# Nanobody substitutions against a bacterial PadR family transcriptional regulator

PadR target: MAAVESDRLYGTLNLLVLQTLEQGRRHGLAILREIEAAATSLKIEEGALYPALHRLERDGCLEGEWGLSESRRRAKFYRLTDRGRQRLRGEVESWVDHTRAVAAVLGLELELAAGVSA

Starting nanobody, numbered sequentially: QVQLVESGGGMVQPGGSLRLSCAASGFTLSSYNPSWVRRAPGKGPEWVSTIPRIDGSISYADSVKGRFTISRDNAKNTLYLQMNSLKPEDTALYYCTADNNPYDFPDDDAEQYWGQGTQVTVSS

The predicted pose of the binder on its target:
């Protein structure tokens, strides 16, 4: 099975970043590694991830702070704001709506877990 | 030969002040991202403050905000840390470090230099 390229993730990358940060702050490579560990078919390019992080920070959804990585390298860590948690909920709703629309055209019935109905 | 040499450490009472200096040689400090990092006895390194080269946004660890000020004198190729309202918790070996990573993600291949550290001891 071919990996899903980050350009195919456009429009959902914000959702994945926000979801990863819900449990605590991370630097960008840790976010990338956690997304890829959770879904082994996903492959996120750094060139797509960092612009998404910077846009989310500019929009007030993330706060950044410099710190040291595990290997004692300077890195910017990100954490969710209350606005970021709000954005996450909206991104989930948008993704569910999109998935339902695609399923309808394909003639498929979907059942989504985690208390969200398609 | 690249070198970072810290100075200005010492003993001080709580509430006191110290100014640390870090003289860089063998490279131009303004082309790098200089930082202060400290290591308290028995603990791992803690990032204190950075002057990022690209956007110039100075930042501080929450534990030192409002008390510490990082600055740089490009003519002297020197980084400074002004430490005011010192607390016993600030006792540590303070290191100067500089990296040439232009990004905010870690890059293990980027150049990074460390000084030897200068001891700051805050006790009554």

All structures and binding changes here are computed predictions, not measurements.

## Design 1

The binder's D99, in CDR3, forms a salt bridge with target R74. Is D99→T harmful or helpful?

Prediction: Very harmful. No reliable complex emerges, probably because threonine cannot balance the arginine's charge. The starting nanobody remains the parent sequence.

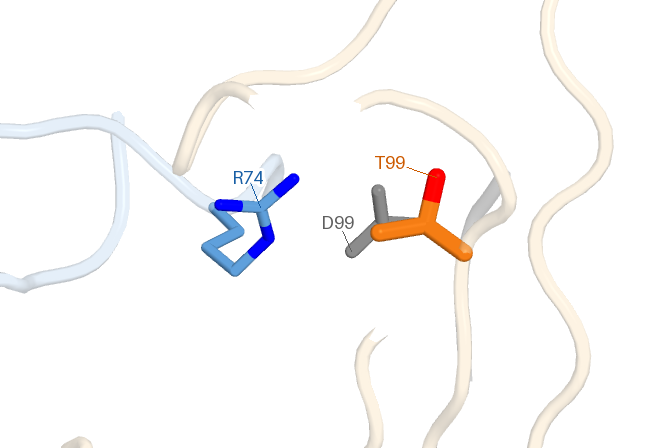
D99→T overlaid on the parent's pose near target R74, with the old side chain gray, the new orange and target residues blue. Each close-up shows one of several predicted models, with close polar atoms joined by dashes; only those that persist from model to model count as bonds in the text.

## Design 2

N33 in CDR1 touches target R74; in CDR3, F105 meets target Y50 and D108 bonds to target S71 and R73. Does N33→W/F105→W/D108→E hurt or help?

Prediction: It helps, and this becomes the parent sequence. All three keep their partners, and binder P106 gains target R73. Larger rings may pack better, but no substitution earns individual credit.

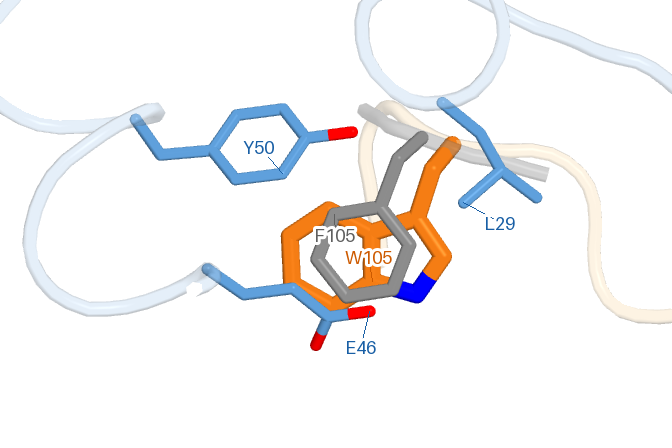
F105→W with target L29, E46 and Y50.

## Design 3

N101 in CDR3 makes a backbone hydrogen bond with target R74. Should I worry about N101→S?

Prediction: No, binding should improve, and serine is carried forward. It only grazes target R74, but binder W33, I54 and Y103 gain target W66, Y50 and E46, respectively. Although binder E108 loses its salt bridge, a smaller residue may let the loops settle better.

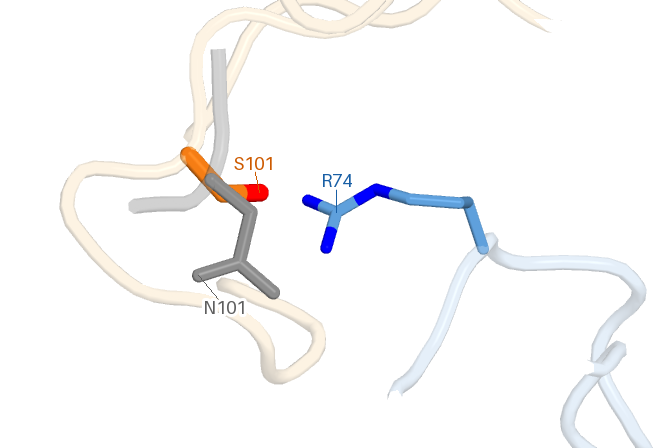
N101→S near target R74, with the old binder overlaid on the new pose.

## Design 4

I54 in CDR2 touches target Y50. In CDR3, W105 nestles among target L29, E46, Y50 and their neighbors, while P106 meets target H27. Is I54→M/W105→Y/P106→Y harmful or helpful?

Prediction: Very harmful. Binder Y106 adds contacts, but M54 disengages and Y105 keeps only target Y50. Losing tryptophan's broad packing is a plausible cause.

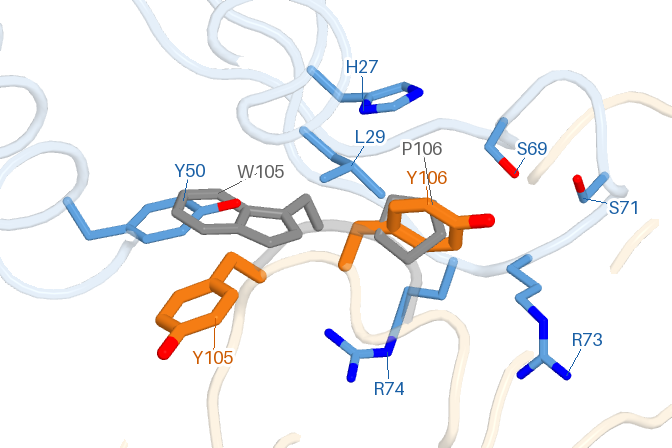
W105→Y/P106→Y with target H27, L29, Y50 and R73.

## Design 5

Binder W33 rests against target W66 and R74. In CDR2, D55 brushes target Y50 and H54, and S59 hydrogen-bonds to target W66. Does W33→Y/D55→S/S59→M hurt or help?

Prediction: It hurts badly. Binder Y33 keeps only target R74, S55 has no stable partner, and M59 touches target W66 without the hydrogen bond. The missing serine hydroxyl may contribute.

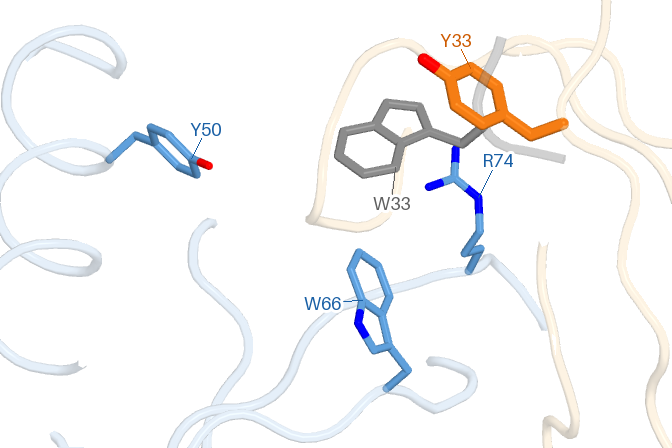
W33→Y with target Y50, W66 and R74.

## Design 6

In CDR3, D99 pairs with target R74, Y103 lies against target E46, G47 and Y50, and D107 skims target R73. Could D99→M/Y103→I/D107→W wreck binding?

Prediction: Yes, expected binding falls sharply, with no dependable pose. Removing the charge at binder position 99 may be enough, as design 1 suggests.

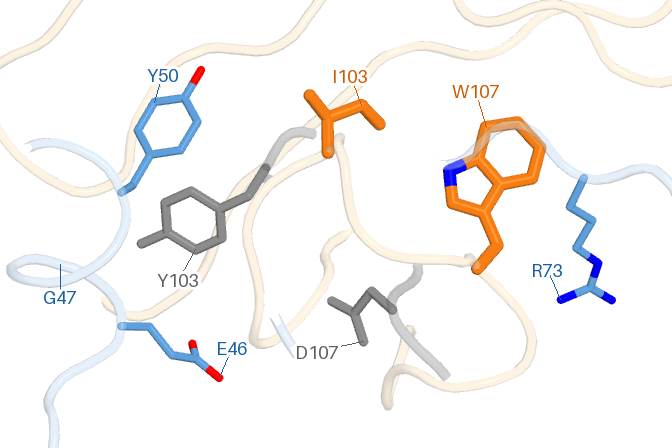
Y103→I/D107→W with target E46, G47, Y50 and R73.

## Design 7

P52 in CDR2 has no stable partner, while Q112 in CDR3 hydrogen-bonds to target R73 and the R72 backbone. Is P52→M/Q112→H harmful or helpful?

Prediction: Roughly neutral, so the parent sequence stays. Binder M52 reaches target W66, while H112 keeps target R73 but loses R72. Gain and loss may cancel.

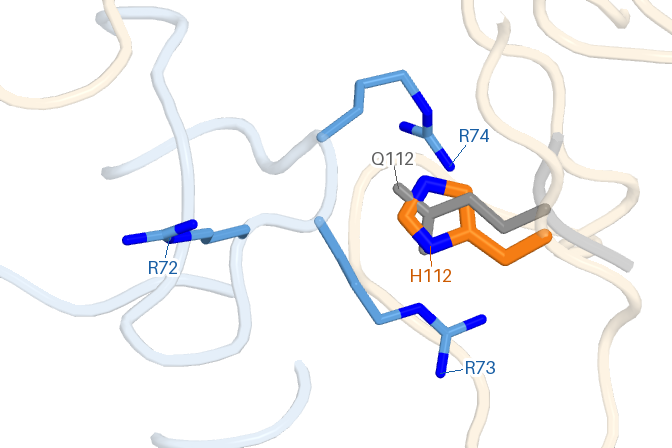
Q112→H with target R72, R73 and R74.

## Design 8

Binder W33 contacts target W66 and R74, and binder Q112 holds target R72 and R73. Does W33→N/Q112→H hurt or help?

Prediction: Neither, and neither substitution is kept. Binder N33 still touches target R74, and H112 bonds to target R73, suggesting that position 33 needs no large ring.

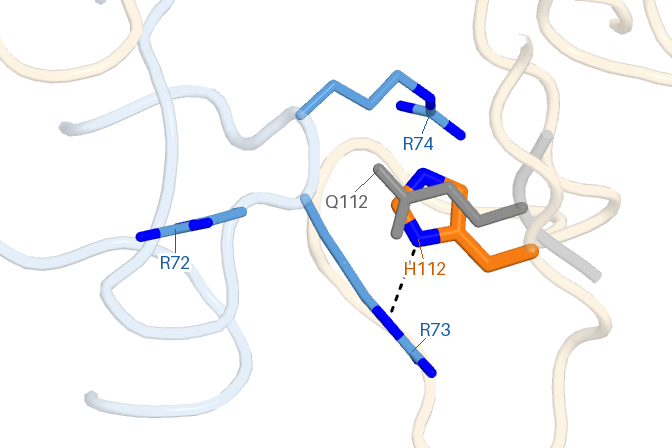
Q112→H beside target R72, R73 and R74.

## Design 9

Binder D55 grazes target Y50 and H54, while D104 in CDR3 hydrogen-bonds to target H54, Y78 and the K76 backbone. Should I worry about D55→S/D104→R?

Prediction: Yes, modelled binding is far worse, without a credible pose. Long, positive arginine probably cannot replace a compact hydrogen-bond acceptor beside target R74 and K76, though D55→S may contribute.

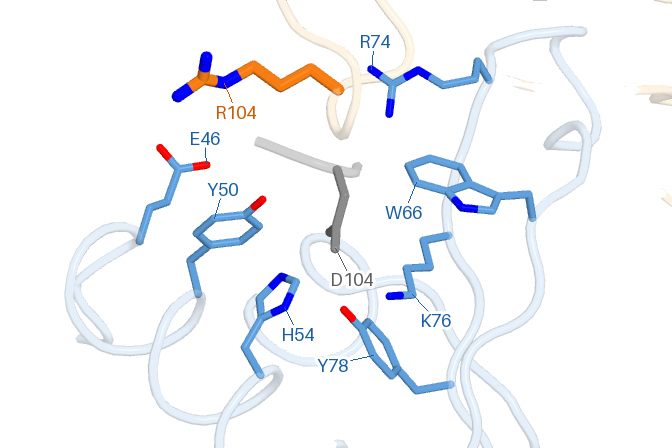
D104→R overlaid on the parent's pose near target H54, R74, K76 and Y78.

## Design 10

Binder Y103 covers target E46, G47 and Y50, while binder E108 lightly contacts target R33 and R73. Is Y103→V/E108→Q harmful or helpful?

Prediction: Very harmful. The binder cannot be placed reliably. Valine lacks the ring's reach and glutamine removes a negative charge near arginines; either could matter.

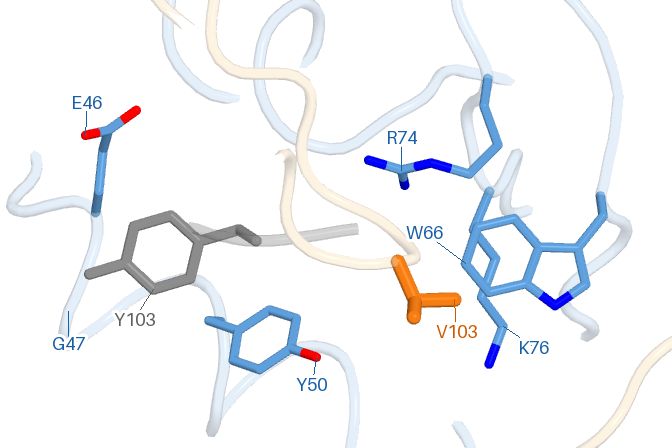
Y103→V overlaid on the parent's pose near target E46, G47 and Y50.

## Design 11

Binder W33 leans on target W66 and R74, while binder P52 makes no lasting contact. Does W33→Q/P52→M hurt or help?

Prediction: It helps, giving a new parent sequence. Binder Q33 keeps target R74, M52 reaches target Y50 and W66, and binder D99 adds a salt bridge to target R73. Flexible methionine suits aromatic surfaces, but design 7 also carries it without improving, so any benefit seems to depend on its companions.

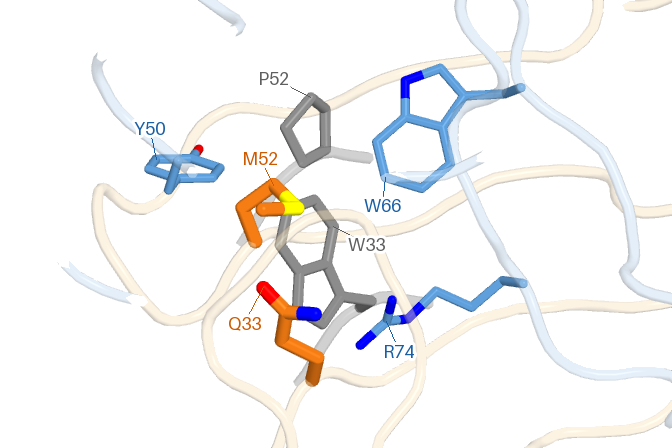
W33→Q/P52→M with target Y50, W66 and R74.

## Design 12

Binder Q33 touches target R74, D104 bonds to target H54 and Y78, and P106 meets target H27 and R73. Could Q33→D/D104→F/P106→T wreck binding?

Prediction: Yes, it should weaken greatly. Binder D33 gains a salt bridge to target R74, but F104 shifts to target L29, E46 and Y50, and T106 makes only glancing contact. Losing aspartate's hydrogen bonds at 104 likely outweighs the gain.

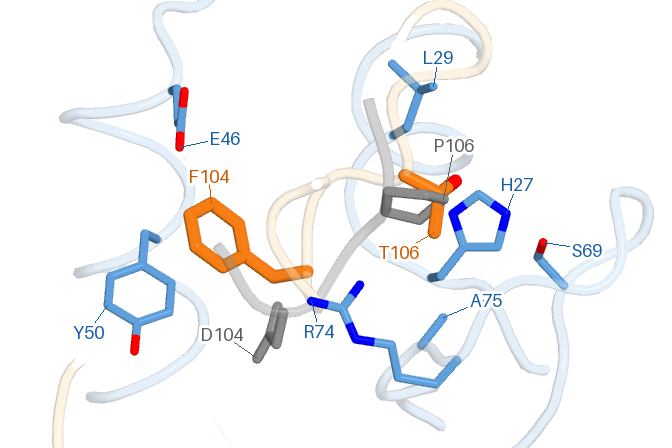
D104→F/P106→T with target H27, L29, E46 and Y50.

## Design 13

Binder I54 touches target Y50, while binder E108 now contacts target L29 and hydrogen-bonds to S71. Is I54→V/E108→K harmful or helpful?

Prediction: Very harmful. Neither new residue holds a contact, and binder D99 loses its bridge to target R73. Valine may be too short, and nearby target arginines may repel lysine.

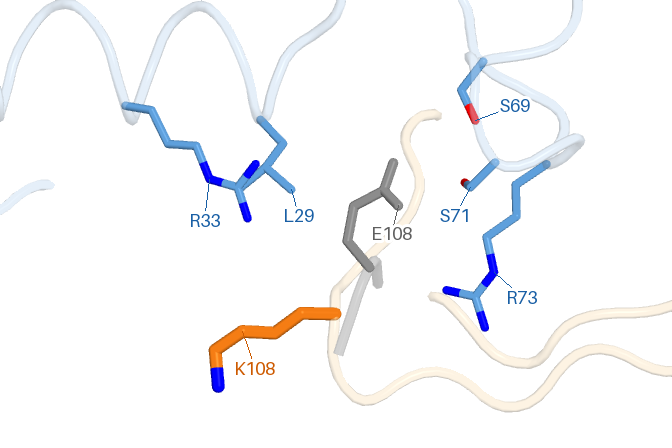
E108→K with target L29, R33, S71 and R73.

## Design 14

Binder D104 hydrogen-bonds to target H54 and Y78, and binder E108 to target S71. Does D104→S/E108→D hurt or help?

Prediction: It hurts badly. Binder S104 keeps its backbone bond to target K76 but loses H54 and Y78. Binder D108 still bonds to target S71 and pairs with R73, making serine the likelier culprit.

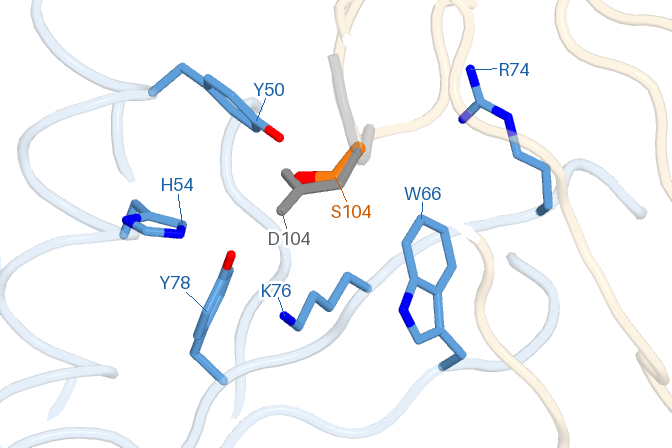
D104→S with target H54, W66, K76 and Y78.

## Design 15

Binder S59 hydrogen-bonds to target W66, and binder D107 has a backbone bond with target R73. Should I worry about S59→T/D107→P?

Prediction: Yes, a large loss is expected. Binder T59 retains its contacts, but P107 and D99 lose their bonds to target R73. Rigid proline may distort CDR3.

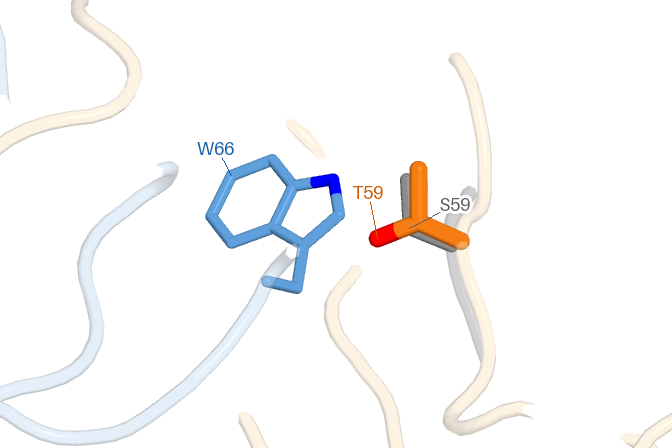
S59→T with target W66.

## Design 16

Binder W105 sits among target H27, G28, L29, L49, Y50 and L53 and hydrogen-bonds to target E46. Is W105→V harmful or helpful?

Prediction: Very harmful. No convincing complex remains, presumably because valine can neither fill this pocket nor supply the ring's hydrogen bond.

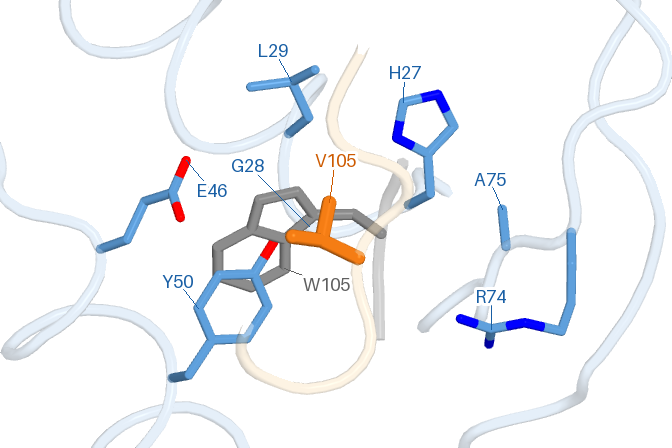
W105→V with target H27, L29, E46 and Y50.

## What does this target want from a binder?

Design 11 is the best overall, predicted to bind far better than the start, with a confidently modelled interface. It carries N33→Q/P52→M/N101→S/F105→W/D108→E.

Final sequence: QVQLVESGGGMVQPGGSLRLSCAASGFTLSSYQPSWVRRAPGKGPEWVSTIMRIDGSISYADSVKGRFTISRDNAKNTLYLQMNSLKPEDTALYYCTADNSPYDWPDEDAEQYWGQGTQVTVSS

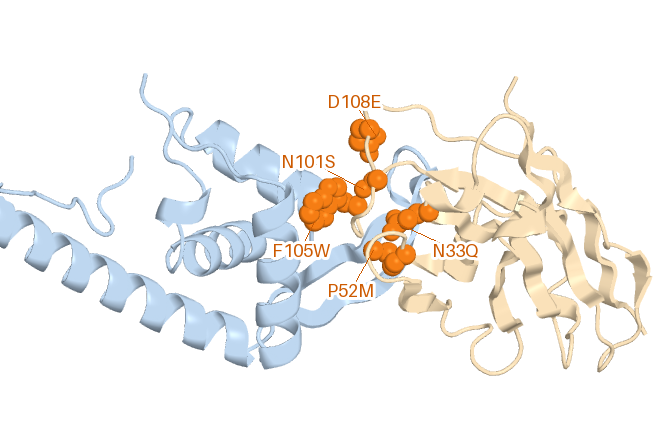
The final complex, with the target pale blue, the binder pale orange and substituted side chains as orange spheres.

The predictions favor an acidic, aromatic CDR3. Single substitutions support D99 against target R73 and R74, tryptophan at 105 in the pocket beside target Y50, and a small serine at 101. Combined substitutions suggest keeping aspartate at 104 for target H54 and Y78, a ring at 103 and an acid at 108.

Around that loop, the favored binder sets hydrophobic M52 and I54 against target Y50 and the S59 hydroxyl against target W66, while position 33 accepts asparagine, tryptophan or glutamine. Framework V37, P45 and W47 cover target L68 but are untested.

The predictions discourage neutralizing binder D99 or shrinking W105 to valine and, less certainly, replacing D104, placing a positive charge at 108 or putting proline at 107.